# Mutating a helical minibinder against a GntR-family regulator

The target is a GntR-family transcriptional regulator from Pseudomonadota: MPEMLLSQRSRICYTFSMTTESHLLRAKGTALHQQIFLVLRDGIIQGLYAPGTALPKEEALVKLFGVARATVRRALADLEAEGLVQRRHGSGTFVRANLSTGANIASLSFVDELRQNAQTTDVQVITVETVAPPPWVSAVMQIPREDLAVRAVRMRLLGKTPAMLTEAWVRRDAAVGVTAATLKKHAMYKIVMAHGVEFGRVVQEISAESADPYKAGLLHCELSTALIRLTRLMHDKGGRPVMHVTAHMLPQHSRILMEIPGDAIDTLSAGHIVHDPLLAETAEPRTKRQQASKKH

The starting design is a 73-residue minibinder: MDMEKVKIAYEMVEELIKNQRKNPRFRYLMYKYVKMLRRMGVSKEELEEVEKRLKDPYDKLVLREAIKEVFPN

This is the structural model for those sequences.
Amino acid sequence: MPEMLLSQRSRICYTFSMTTESHLLRAKGTALHQQIFLVLRDGIIQGLYAPGTALPKEEALVKLFGVARATVRRALADLEAEGLVQRRHGSGTFVRANLSTGANIASLSFVDELRQNAQTTDVQVITVETVAPPPWVSAVMQIPREDLAVRAVRMRLLGKTPAMLTEAWVRRDAAVGVTAATLKKHAMYKIVMAHGVEFGRVVQEISAESADPYKAGLLHCELSTALIRLTRLMHDKGGRPVMHVTAHMLPQHSRILMEIPGDAIDTLSAGHIVHDPLLAETAEPRTKRQQASKKH
Amino acid sequence: MDMEKVKIAYEMVEELIKNQRKNPRFRYLMYKYVKMLRRMGVSKEELEEVEKRLKDPYDKLVLREAIKEVFPN
Repeated sequence: MPEMLLSQRSRICYTFSMTTESHLLRAKGTALHQQIFLVLRDGIIQGLYAPGTALPKEEALVKLFGVARATVRRALADLEAEGLVQRRHGSGTFVRANLSTGANIASLSFVDELRQNAQTTDVQVITVETVAPPPWVSAVMQIPREDLAVRAVRMRLLGKTPAMLTEAWVRRDAAVGVTAATLKKHAMYKIVMAHGVEFGRVVQEISAESADPYKAGLLHCELSTALIRLTRLMHDKGGRPVMHVTAHMLPQHSRILMEIPGDAIDTLSAGHIVHDPLLAETAEPRTKRQQASKKH
Repeated sequence: MDMEKVKIAYEMVEELIKNQRKNPRFRYLMYKYVKMLRRMGVSKEELEEVEKRLKDPYDKLVLREAIKEVFPN
């Protein structure tokens, strides 16, 4: 039963949909232009519309979706604002030529091409400072509350377009070579290793996060845009936490690719999916790993 | 069956074929494309009509397989 908060448009659209098989009507409570946006964005990201090619004409989209032209125009404007398409007056709407898409995932050589392209990005160092870390960093890195750590914030760009924002906290005694100059040229872990640290265990987490005002401003995206979030807590050989890195990435520009040999699927290096009962009222941490990984 | 939707969908499927037939993942891309067309409001019957209008037997087979996967009834 729809809730009372559903609009009259939702009800009308639902009734009308009994004569069509459009799944736009399954997403009640989401504005029609946003539903169209998601359909088209998913097609672009998946490579169904090749970079540099035209989307269907507005008239065709109006006919297929069964919506007003203004609704289609709003969705196309949102795609342009997200940097996925370019409107060419009188010629239509074109997928931007510089997008990486899923249609090109065909072989290991494709993975190597993606890695090589990432190596050609530019780096902007936003902040490098030695400060007292916030309590969560102190806890995670086992740094006494009053001790200092090095904080480094960087933006990685594809040309002039922000693609990935990173924040690193490094234990002070491991941060000897960390400067704005070295950070512009080298990955943080390489700088830390070059000055004597041997990494042991690395704990990596992958999740999603809605862009807050700070990240939206820096990444040139709209508030609440979904971001890929990657964290790494890196330890030395003695098991001491040395560095914590958080990366936020726009999904239209970045993907995390992993190749896992079939005989390694049960290993920690293949990763574990953890289900967190976000709606649970008590904080009783049980991980999906206890249920799914019968290492027994 | 809406014949204008059939004409639009046919043109879109032909564009996919033109751009992607030699892609080793062509069958997967056609599957995803049919899912997208369903999300746009194209019916199973309309896609079956598109399949009848295609000329190349391989393209017809690939589209038919995608229709079966996306519309399992």

The site combines a hydrophobic surface with charged edges. Target V39, A60, L64 and F65 lie in helices, L48, Y49 and P56 lie in loops, and D42 and K63 supply the charges. From binder helix 1, K5, I8 and M12 gather around target L64, while E4 and the nearby loop residue D2 form salt bridges with target K63. From helix 2, L29, K32, Y33 and M36 surround target L48, R39 pairs with target D42, and M40 lies against target V39, L64 and F65.

All structures and binding effects here come from computation rather than experiment. Each variant is compared with the template, meaning the best design so far. Mutations always refer to the binder.

## M40F

This variant is a far poorer predicted binder than the starting design. In the template, M40 on helix 2 fits against target V39, L64 and F65, and its backbone hydrogen-bonds to that of F65. With phenylalanine, the complex cannot be modelled reliably, so there are no new contacts to read. Both residues are hydrophobic, which suggests a problem of shape: methionine can bend into a space that a broad, rigid ring may not fit.

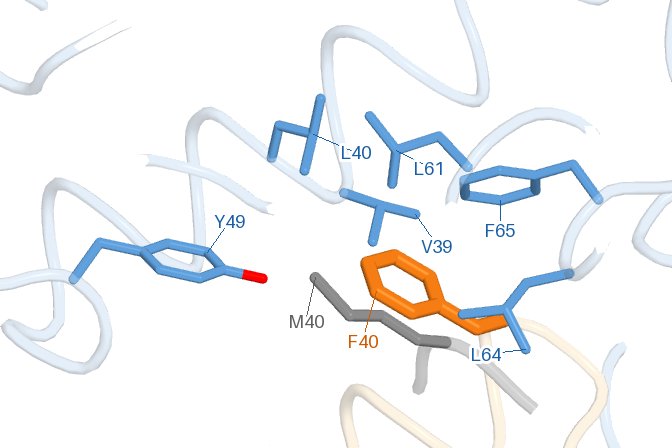
M40F beside target V39, L64 and F65, with the old side chain in gray, the new one in orange and target residues in blue. In every panel, a dashed line is a polar contact in that particular model; a bond that most other predictions lack is treated as absent in the text.

## D2E/E4I/R39E

Together these score below the template, and the binder's placement becomes uncertain. All three original residues form salt bridges, D2 and E4 with target K63 and R39 with target D42. D2E keeps its charge, E4I removes one, and R39E puts an acid where it would face another acid. That repulsion is a plausible cause, but the combination does not single it out.

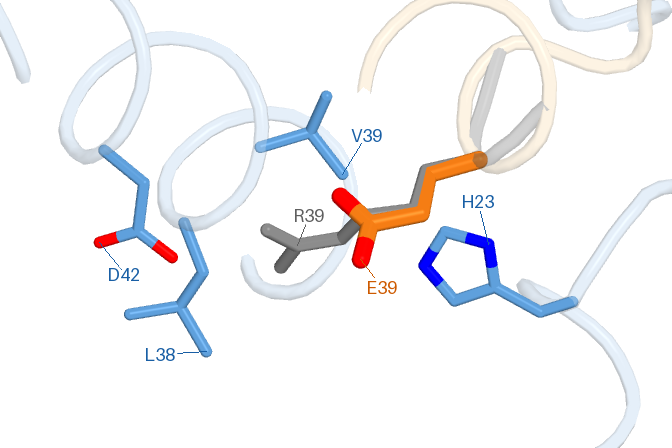
R39E near target V39 and D42, with the variant laid onto the template's pose.

## M40S/K44E/F71Y

Predicted binding falls far below the template's, again without a trustworthy docked structure. Neither K44 in helix 3 nor F71 in a loop holds a lasting contact with the target, so suspicion falls on M40S. Serine is small and polar, and would leave the space among target V39, L64 and F65 largely empty. The other two mutations could still contribute through charge or folding.

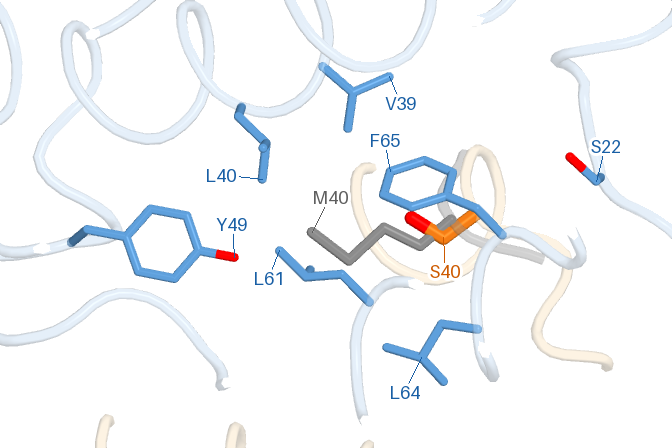
M40S near target V39, L64 and F65, with the variant superposed on the template's pose.

## Y33R/R38K/M40E

This combination is also a much poorer predicted binder, with no dependable binding mode. Y33R replaces an aromatic ring lying against target L48 with a charged side chain, and M40E would bring a carboxylate into the hydrophobic patch. R38K is conservative and alters a residue that only grazes target H23. Either of the first two could be costly, since burying a charge means stripping away its water. The starting design remains the template.

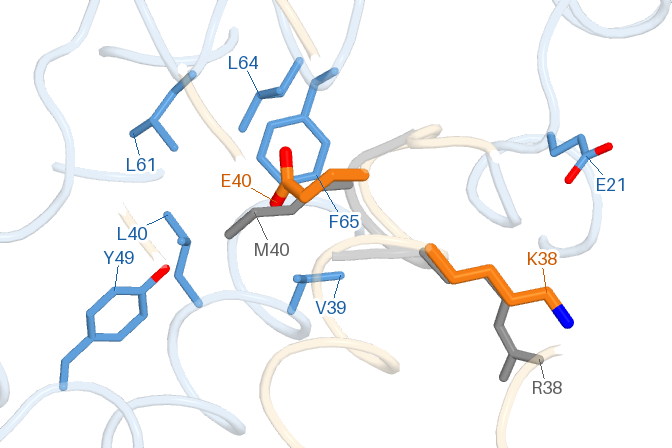
M40E and R38K near target E21, V39, L64 and F65, with the variant overlaid on the template's pose.

## K32L

The leucine variant scores above the template. K32 on helix 2 already leans on target L48; leucine keeps that contact and also reaches target Q46, as the binder settles into a somewhat different position. A branched hydrocarbon probably suits the exposed L48 better than a flexible chain ending in a charge. K32L is carried forward.

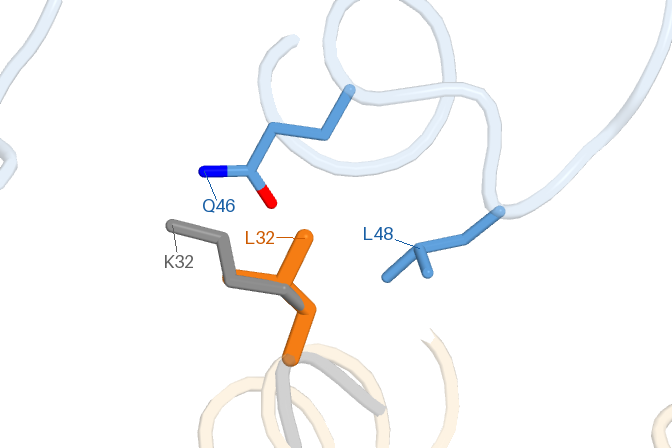
K32L beside target Q46 and L48, with the old binder laid onto the new pose.

## K35R

Arginine here leaves predicted binding essentially unchanged. Neither side chain at this helix 2 position engages the target consistently, and the positive charge is preserved, so there is little reason to expect a difference. The template keeps K35.

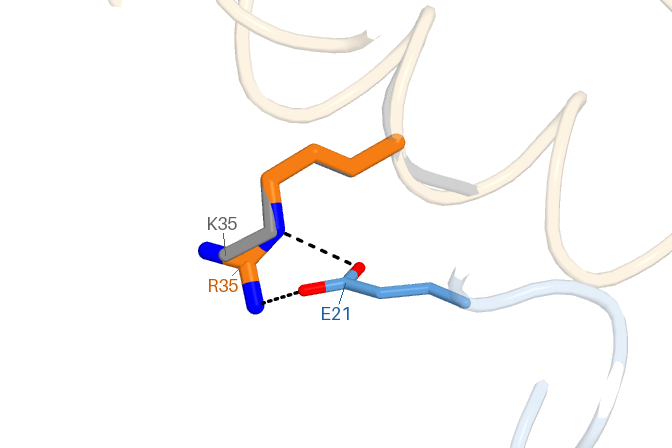
K35R near target E21, with the old binder superposed on the new pose.

## L16F

Phenylalanine makes a better predicted binder. Its direct contact hardly explains this, because at this helix 1 position both leucine and phenylalanine only brush target L48. The gain appears elsewhere, with binder V42, in the loop after helix 2, now resting against target L64. The larger ring may adjust how the binder's helices sit together and so improve the fit indirectly. The template now carries L16F/K32L.

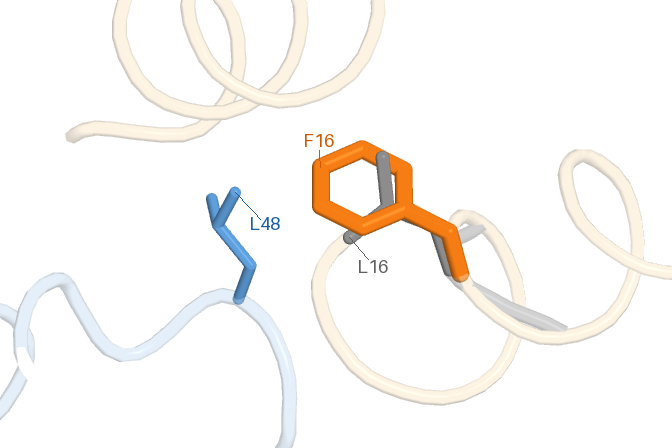
L16F near target L48, with the old binder overlaid on the new pose.

## E4D

This variant scores about level with the template. The shorter aspartate still lies against target K63 but no longer makes the glutamate's salt bridge. That ion pair seems to add little, perhaps because water competes for it at the edge of the interface. E4 stays.

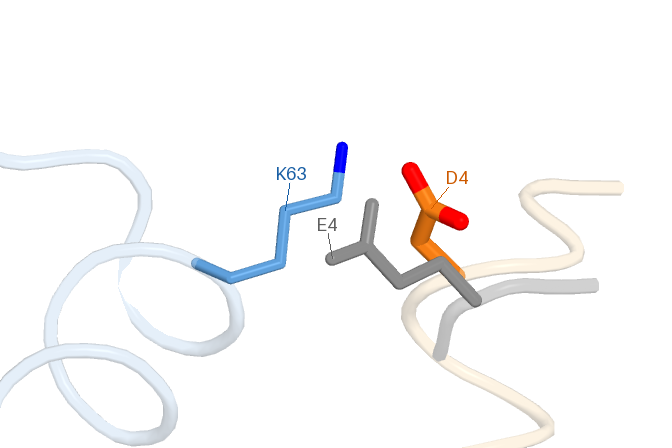
E4D beside target K63.

## E4K

Reversing the charge also makes no appreciable difference to predicted binding. Lysine loses the salt bridge yet stays in contact with target K63, presumably because two flexible chains can keep their charged tips apart. Position 4 thus tolerates either charge, which makes E4I a less likely culprit in the earlier triple mutant, although isoleucine is not tested alone. The template is unchanged.

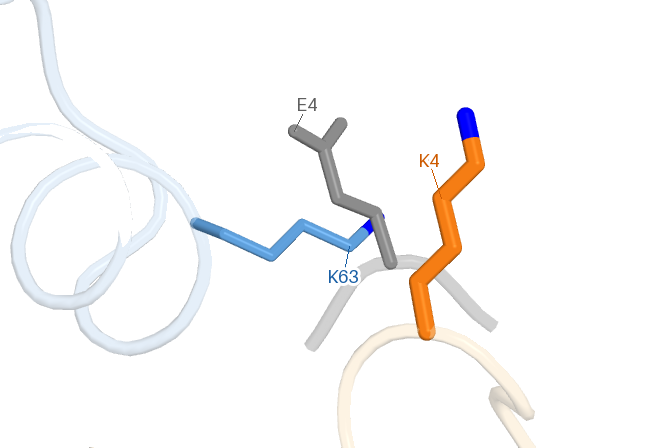
E4K beside target K63.

## F16V

With valine, the design scores far below the template. The light contact with target L48 disappears, and so do interactions at other positions: binder Q20 loses its hydrogen bond to the backbone of target G47, and binder V42 leaves target L64. The order at position 16 follows size, with phenylalanine above leucine and valine well below phenylalanine. Bulk here probably supports the surrounding interface, and valine's weak preference for helices may add to the cost. F16 is retained.

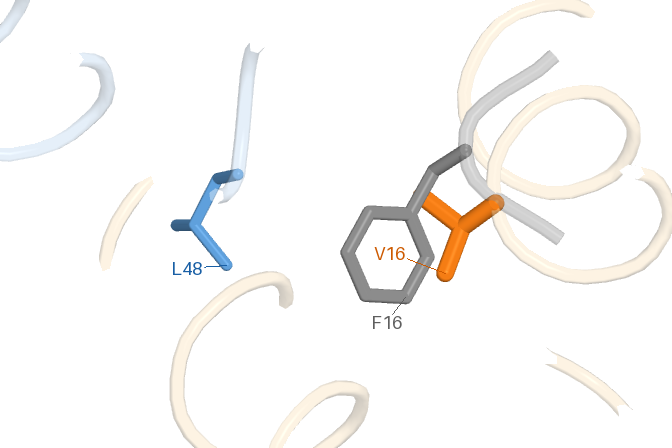
F16V near target L48.

## K44R

The arginine variant is neither a better nor a poorer predicted binder. Position 44 in helix 3 stays clear of the target with either residue, and the charge is the same. The mutation is not kept.

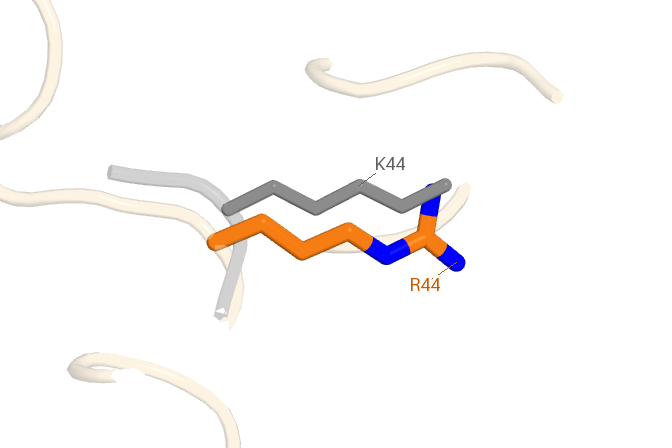
K44R, with no target residue close enough to be drawn.

## M36N

Asparagine scores much the same as methionine, although the contacts change considerably. M36 on helix 2 lies against target L48 and Y49. N36 still touches L48 and makes hydrogen bonds to Y49 and the backbone of target V39. Meanwhile, binder Y33 gains contact with Y49, and binder L29 loses L48. The new interactions apparently just offset the lost hydrophobic packing, a reminder that added hydrogen bonds need not bring a net gain. M36 remains.

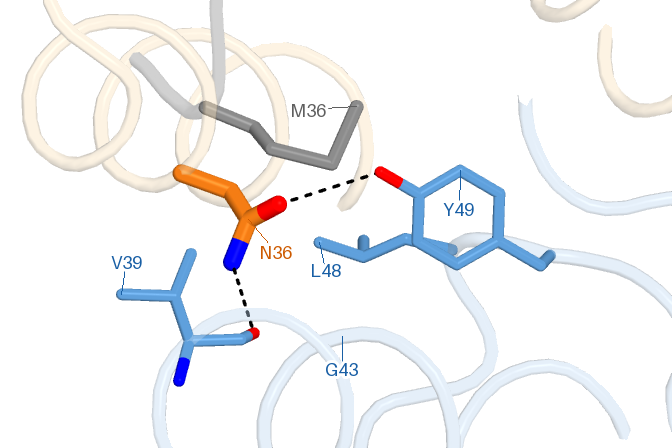
M36N among target V39, G43, L48 and Y49.

## N19H/L29K/L32K

These mutations give a poorer predicted binder, and none is carried forward. On helix 1, N19 only skims target T53, whereas histidine rests against both T53 and A50. On helix 2, K29 trades the leucine's contact with target L48 for a hydrogen bond to the backbone of target Q46. Restoring K32 keeps L48 but gives up Q46, and binder V42 also loses target L64.

L32K undoes a mutation that helped on its own, so it is a reasonable suspect. Lysines at both 29 and 32 may also make the surroundings of L48 too polar, though the effects cannot be separated.

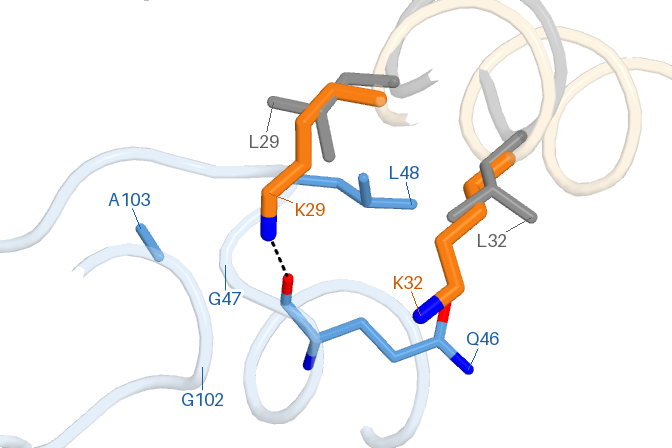
L29K and L32K near target Q46, G47 and L48.

## L29K/Y31V/D59N

This variant scores above the template and replaces it. K29 again hydrogen-bonds to the backbone of target Q46, but now, with L32 present and the binder slightly repositioned, it also keeps contact with target L48. Lysine can do both jobs, laying its methylene groups against a leucine while its amino group reaches a carbonyl.

Position 31 in helix 2 and position 59 in helix 4 make no persistent target contact before or after mutation. L29K offers the most visible explanation, but it is never tested alone, and Y31V or D59N could act through the fold or overall charge.

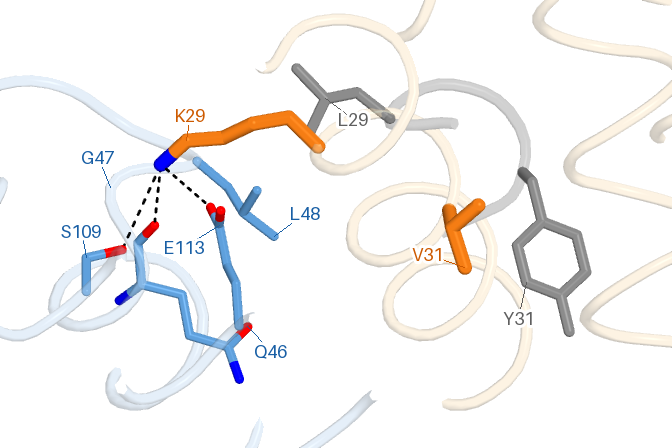
L29K and Y31V with target Q46, G47, L48, S109 and E113.

## The resulting design

The best design carries L16F/L29K/Y31V/K32L/D59N. It is a far better predicted binder than the starting design, and its interface is modelled with confidence.

Its sequence is: MDMEKVKIAYEMVEEFIKNQRKNPRFRYKMVLYVKMLRRMGVSKEELEEVEKRLKDPYNKLVLREAIKEVFPN

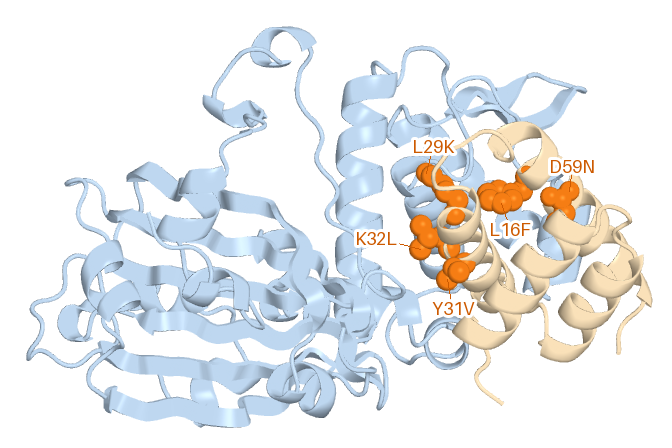
The final complex, with the target in pale blue, the binder in pale orange and side chains that differ from the start as orange spheres.

## What this target wants

The predictions favor covering two hydrophobic areas. Around target L64, the binder uses I8, M12, V42 and M40, the last also meeting target V39 and F65. Flexible methionine is the preferred residue at 40: phenylalanine alone is heavily penalized, as are the combinations containing serine or glutamate.

Around target L48, the predictions favor leucine over lysine at binder position 32, alongside Y33 and M36, although asparagine is tolerated at 36. Position 16 does best with a bulky aromatic despite its slight direct contact, and valine should be avoided there.

Polar contacts frame these areas. Binder Q20 and K29 reach the target backbone at G47 and Q46, with K29 favored only in the combination that retains L32. The pairing of binder R39 with target D42 seems worth keeping, though its reversal is tested only with other mutations. Near target K63, binder D2 keeps its salt bridge while position 4 accepts either charge, and exchanging lysine for arginine at 35 or 44 brings no predicted benefit.